# Interface replacements in a minibinder against an antibiotic biosynthesis monooxygenase

The target is an antibiotic biosynthesis monooxygenase from Actinomycetes. Its site spans helices, strands and adjoining loops, combining nonpolar side chains with several charged ones. The binder has 86 residues and meets this site mainly through helices 1 and 3.

Target sequence: MSSGPTAHASVLRHKAVPGRRDQLIEAWRRNMPEAVTDNDGHVAYVLCASFADPDELLIFQHYRSAADAQRFLGNPAYLKYLEESRDLLAGPPEVEPVEPLWSKGPVQDTVGPLNP

Starting binder sequence: SDERKKRAILFLNSLFDGLIEVSKKLVKKLMGAHPKKVRKIEKELNAVEKDFNRRRKNIKAKEYKKFMQIYNDIMVLLMDLLKLIP

Backbone model:
Amino acid sequence: MSSGPTAHASVLRHKAVPGRRDQLIEAWRRNMPEAVTDNDGHVAYVLCASFADPDELLIFQHYRSAADAQRFLGNPAYLKYLEESRDLLAGPPEVEPVEPLWSKGPVQDTVGPLNP
Amino acid sequence: SDERKKRAILFLNSLFDGLIEVSKKLVKKLMGAHPKKVRKIEKELNAVEKDFNRRRKNIKAKEYKKFMQIYNDIMVLLMDLLKLIP
């Protein structure tokens, strides 16, 4: 199992059918927050509504490893979100892999007898 | 840079492997109920997988957009399968 240390993040674009972005957000809110919160494989997840395109959501995802990303694509909550959003999306989600260069984040050490 | 694009392609390959696994499970699940539609999607899925496997044997950074297109194609097919769930 490879855990490529730097290139397992992406920006996703979910394009809603015109006028349906709020419904797409509700499908996301019903299914995704607990799955992401409970998934140790997600280092970061940010859902954003685009100002430039009123029908588009932008999502930044950062995984611990490529294997964790691969595994999440079989997550039942993710698949249920896709199922519930199937008629709300104008096309398939588009992915752009990115390399995070810096982020403000939580404490990086989760173990360390002297550095909690 | 070309090294960064190749790393991005490797990540896309992992995502594709996850999507193909899910898509093949859905094909098996839905074939009995929707044989004509599922057979058509399965043929397209097999073609996308063949192209993907051919290209990933010798990864070239200049093919980055083609790997992104392949990811998009498999996602379309997955969404088509999901529309058949009752």

All structures and changes in binding described here are computational predictions, not measurements. Each mutant is built on and compared with the template, meaning the best design so far.

## Nonpolar contacts of both helices and the binder's tail

L15->P + V22->L is expected to weaken the complex, and the template stays. In helix 1, binder L15 rests on target A69 and L73, whereas proline contacts target H8 instead. Position 22 meets target L79 with either side chain. Proline's tendency to disrupt helices makes it the likelier cause, although the replacements are not separated.

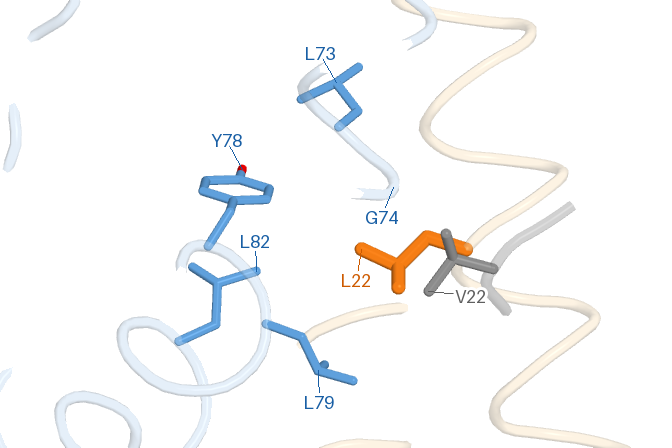
Binder V22->L near target L73, Y78 and L79, with the old side chain gray, the new one orange and target residues blue. Here and below, any dashes link polar atoms that lie close in one sampled model; the discussion ignores those that don't recur across predictions.

The model reports essentially unaltered binding for I85->L, which is not retained. Both isomers lie against target E83 from the binder's tail and keep a backbone hydrogen bond to target R86, consistent with a conservative exchange.

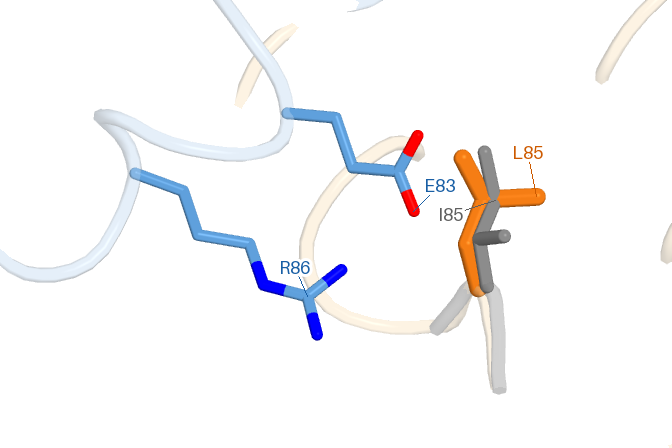
Binder I85->L beside target E83 and R86.

A8->Y + L15->F + M79->Y against the template: the predicted advantage goes to the template. Binder position 8 stays on target P97, and F15 keeps target L73 while trading A69 for V95. In helix 3, Y79 leaves target L82 and R86 for L89. Three aromatic rings may be more bulk than the interface accommodates, but none can be blamed individually.

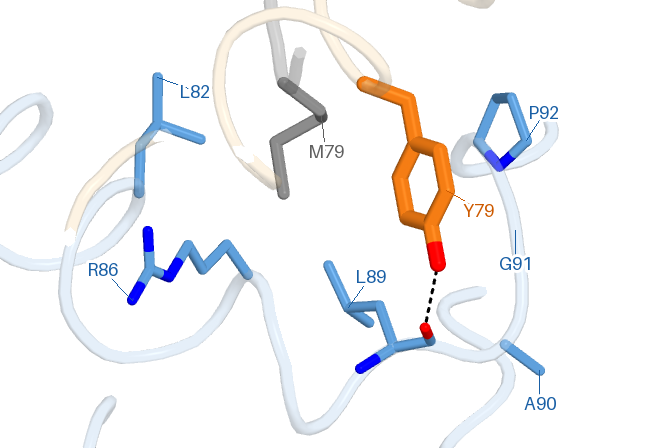
Binder M79->Y among target L82, R86, L89 and P92.

Should the binder carry S14->V + M79->Q, its predicted affinity holds steady, so the template is unchanged. In helix 1, valine keeps serine's contact with target A66 and adds Q70. Glutamine gives up methionine's packing against target L82 and R86 and only grazes L89, G91 and P92. A gain and a loss may be cancelling.

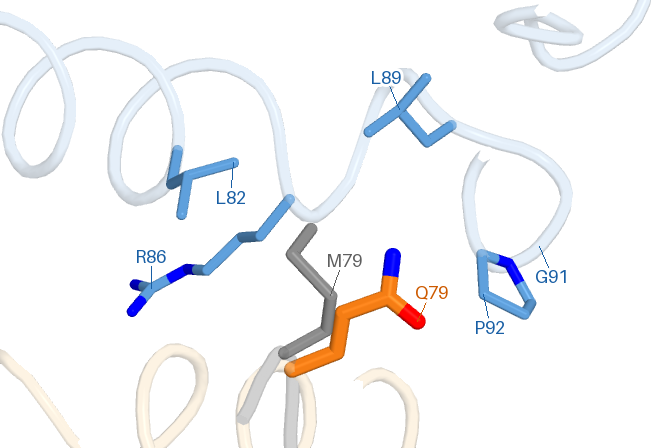
Binder M79->Q with target L82, R86, L89, G91 and P92.

## The middle of helix 3

M75->I is expected to loosen the complex and is dropped. Binder M75 covers target P92 and P93, while isoleucine reaches only P92. Binder L15 also loses target A69. A long, flexible side chain probably follows this proline loop better than a shorter, β-branched one.

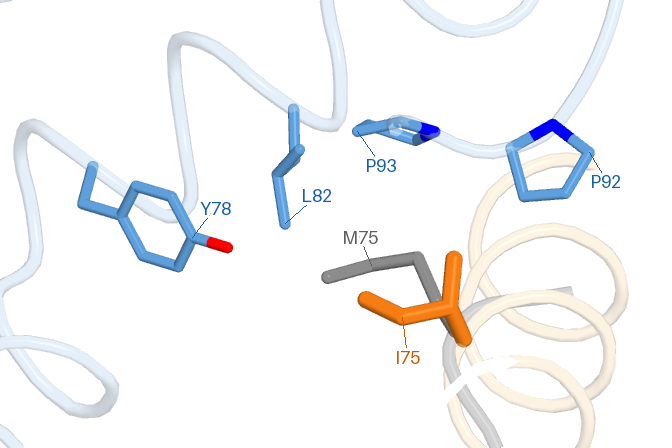
Binder M75->I near target Y78, L82, P92 and P93.

For L78->K, the model indicates impaired binding, and leucine stays. Binder L78 only brushes target L82. Lysine lightly touches target L73, Y78, L79 and L82 without finding a charged partner, and binder L82 loses its backbone hydrogen bond to target R86. The likely cost is placing a charge beside a hydrophobic patch.

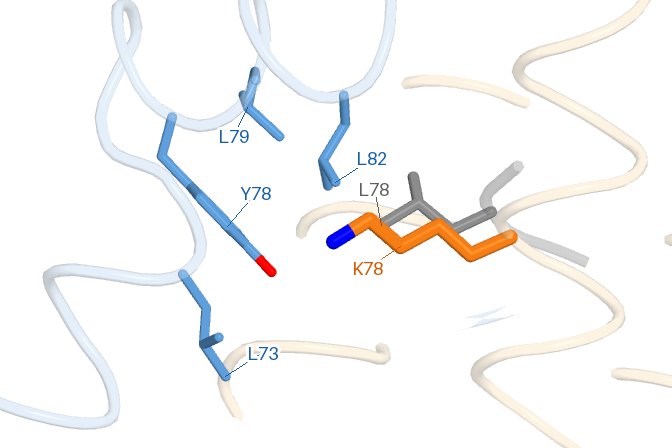
Binder L78->K facing target L73, Y78, L79 and L82.

## Helix 1 and the polar margins

S14->V against the template: predicted binding favors the mutant, which becomes the template. Valine again adds target Q70 to the contact with A66, plausibly because it offers more nonpolar surface than serine. Binder R7 gains a backbone hydrogen bond with target A7, and binder L10 and F11 gain target T6 and P97, respectively, although some other contacts lapse. This result suggests that M79->Q offsets valine's benefit when the two are paired.

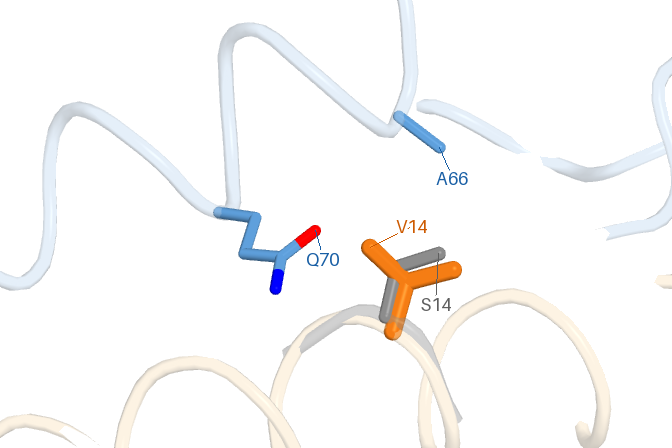
Binder S14->V beside target A66 and Q70.

With L10->R + M68->K + I85->Q, affinity is predicted to rise, and all three enter the template. Binder R10 keeps leucine's contact with target T6 and adds hydrogen bonds to the backbone of target S3, G4 and P5. In helix 3, K68 exchanges packing against target V95 for a salt bridge with E96, which also accepts a hydrogen bond from binder Y64. Binder Q85 hydrogen-bonds to target E83, which isoleucine only skims in the preceding template. Each new side chain finds a polar partner, but their separate contributions are unresolved.

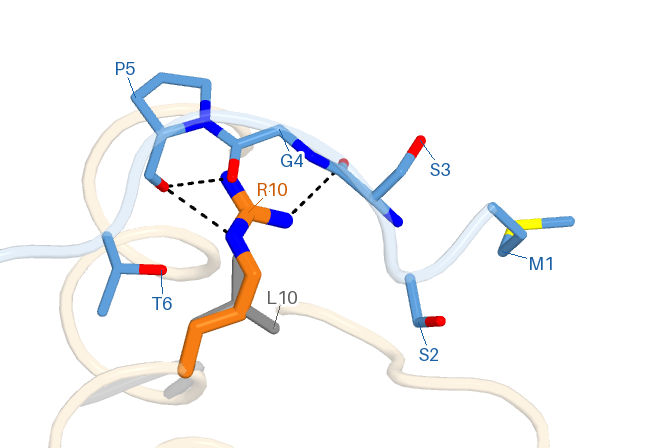
Binder L10->R along target S3, G4, P5 and T6.

L19->K is expected to weaken the complex and is not kept. Lysine preserves this helix 1 position's contact with target L73 and adds a hydrogen bond to target Y78, but binder L15 loses target A69 and binder M75 loses target P92. The new bond apparently does not repay the lost packing and a charge in nonpolar surroundings.

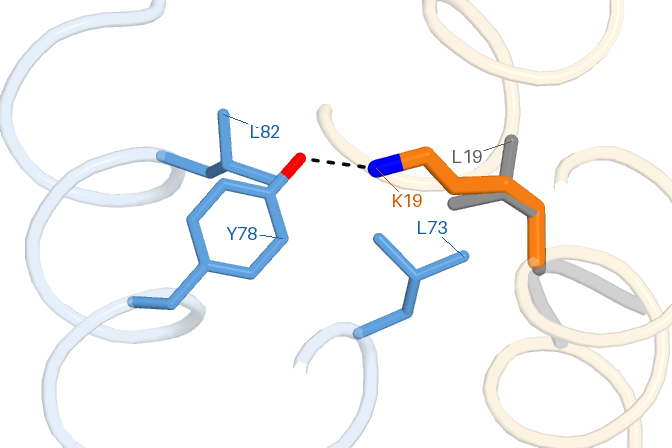
Binder L19->K near target L73, Y78 and L82.

The model returns improved binding for E3->R + N72->S, and both are carried forward. In helix 3, serine retains asparagine's contact with target P92 and hydrogen-bonds to the backbone of P93. Binder Y64 and M79 gain packing against target E96 and L89, respectively. The smaller residue may let the helix settle closer. Binder position 3 has no lasting target contact in either form, though its charge reversal could contribute.

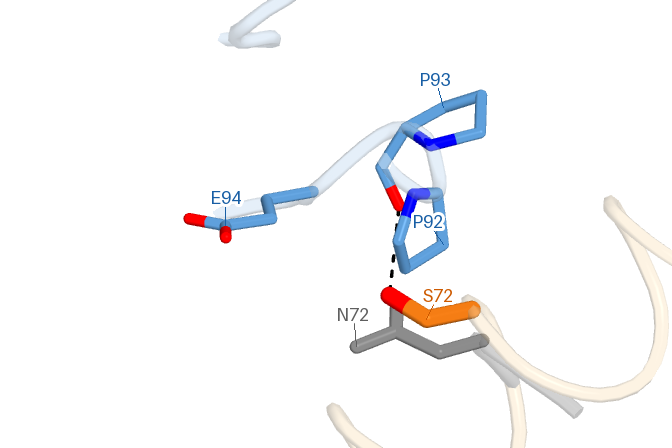
Binder N72->S beside target P92, P93 and E94.

R4->K + V14->I + D80->Y against the template: the template keeps the edge in computed binding. Binder position 4 still only grazes target E99, and position 14 still meets target A66 and Q70. In helix 3, tyrosine turns the salt bridge between binder D80 and target R86 into simple packing, and binder Q85 loses its hydrogen bond to target E83. These polar losses offer a plausible explanation, though no replacement is isolated.

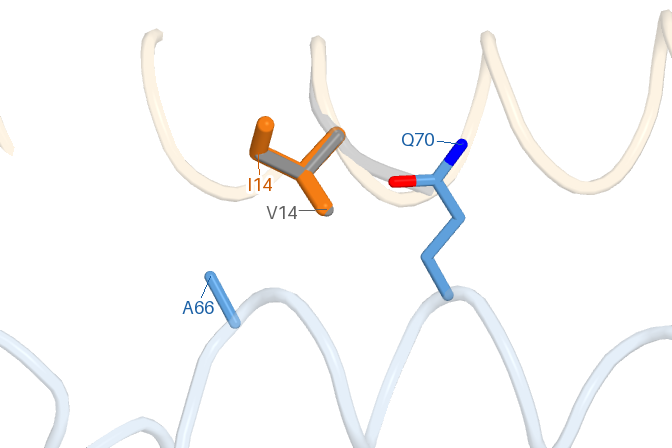
Binder V14->I against target A66 and Q70.

Should the binder carry D17->E + S72->A + I74->L, its modelled affinity stays about level, and the template stands. Binder position 17 remains at the fringe of target Q70, and position 74 has no persistent target contact either way. Alanine keeps target P92 but loses the hydrogen bond to P93, while binder L12, Y71 and L78 gain packing. That bond therefore seems either dispensable or compensated.

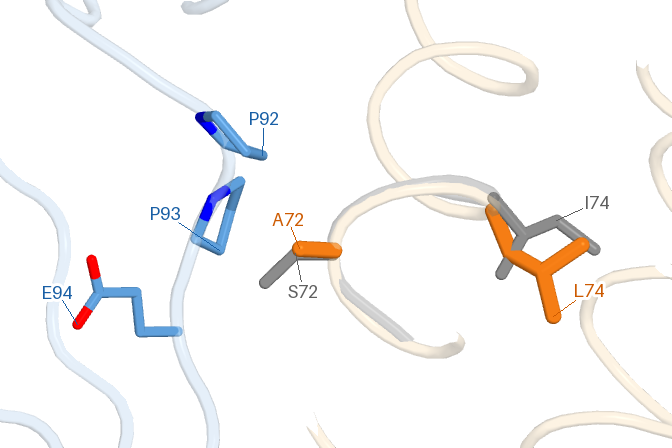
Binder S72->A + I74->L with target P92, P93 and E94.

## Packing against the target's strand and helices

V14->F + Y71->D + L82->F is expected to weaken the complex greatly and is discarded. Binder F14 adds target A67 to valine's contacts, and binder F82 adds target R86 to leucine's. In helix 3, aspartate loses the contact of Y71 with target V95, and neighboring binder S72 loses its hydrogen bond to target P93. Exchanging an aromatic ring for a short, charged group may be the main fault, although either phenylalanine could also cause strain.

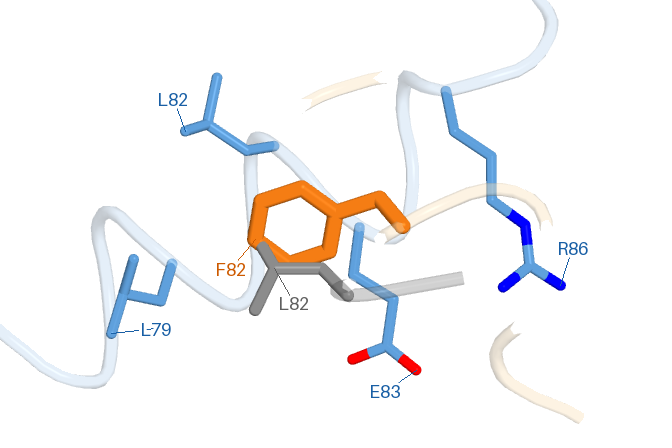
Binder L82->F among target L79, L82, E83 and R86.

The prediction for E21->K + L82->I is impaired binding, so neither is adopted. Binder position 21 forms no stable target contact before or after. Near the end of helix 3, isoleucine keeps target L82 and E83 but loses L79, while binder K83 and Q85 lose their interactions with target E83. Leucine's shape appears to fit better, though an effect of the charge reversal cannot be excluded.

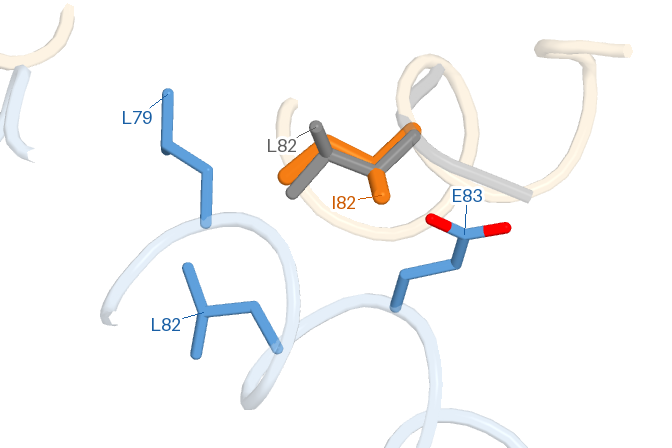
Binder L82->I beside target L79, L82 and E83.

L15->V + Y71->M against the template: the template leads in predicted binding and is retained. Binder V15 still touches target L73, but methionine does not hold tyrosine's contact with target V95, and the hydrogen bond from binder S72 to target P93 again disappears. The repeated pattern suggests that Y71 helps seat helix 3, although it is never replaced alone.

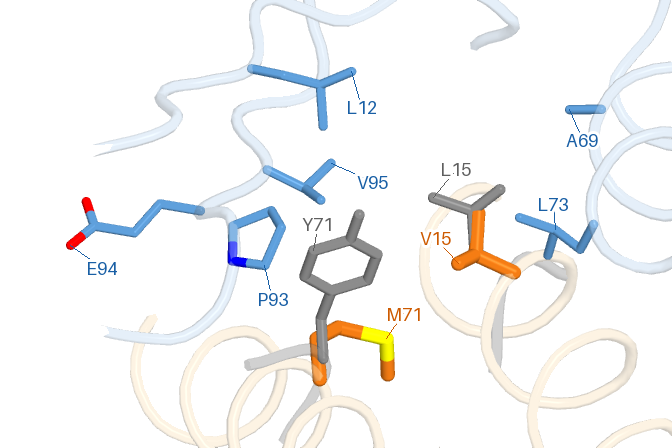
Binder L15->V + Y71->M near target L12, A69, L73, P93 and V95.

With L12->P + D17->E, affinity is predicted to fall, and the template is unchanged. Binder position 12 still meets target P97, and position 17 still only brushes target Q70. However, binder A8 loses target P97, and binder Y64 loses its hold on target E96. Since D17->E also occurs in a neutral mutant, distortion of helix 1 by proline is the more probable cause.

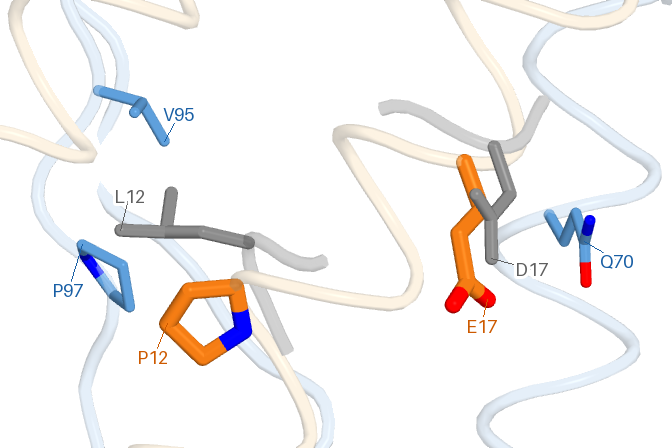
Binder L12->P + D17->E with target Q70, V95 and P97.

## The interface as a whole

The best design carries E3->R + L10->R + S14->V + M68->K + N72->S + I85->Q. Its predicted binding is far better than that of the start, and its interface is modelled with confidence.

Final binder sequence: SDRRKKRAIRFLNVLFDGLIEVSKKLVKKLMGAHPKKVRKIEKELNAVEKDFNRRRKNIKAKEYKKFKQIYSDIMVLLMDLLKLQP

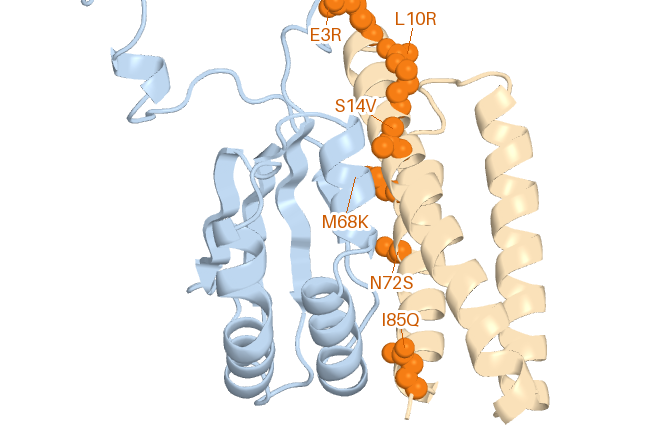
The final complex, with the target pale blue, the binder pale orange and side chains that differ from the start as orange spheres.

The predictions favor a nonpolar center with closely fitted side chains. On helix 1, A8, F11 and L12 cover target P97, V14 meets target A66 and Q70, and L15 and L19 rest on target L73. On helix 3, they favor aromatic Y71 against target V95, flexible methionines at 75 and 79 between the target's helix and proline loop, and leucine at 82. Single replacements support binder V14, L19, M75 and L78, while the other preferences rest on contacts or combined mutants.

Around this center, the favored designs match polar partners: binder R10 with the target's N-terminal backbone, binder Y64 and K68 with target E96, binder D80 with target R86, and binder Q85 with target E83. A small residue appears to suit binder position 72. The predictions argue against lysine at binder positions 19 and 78 and isoleucine at 75 and, less directly, against proline in helix 1, glutamine at 79, several added aromatic rings at once, and loss of Y71.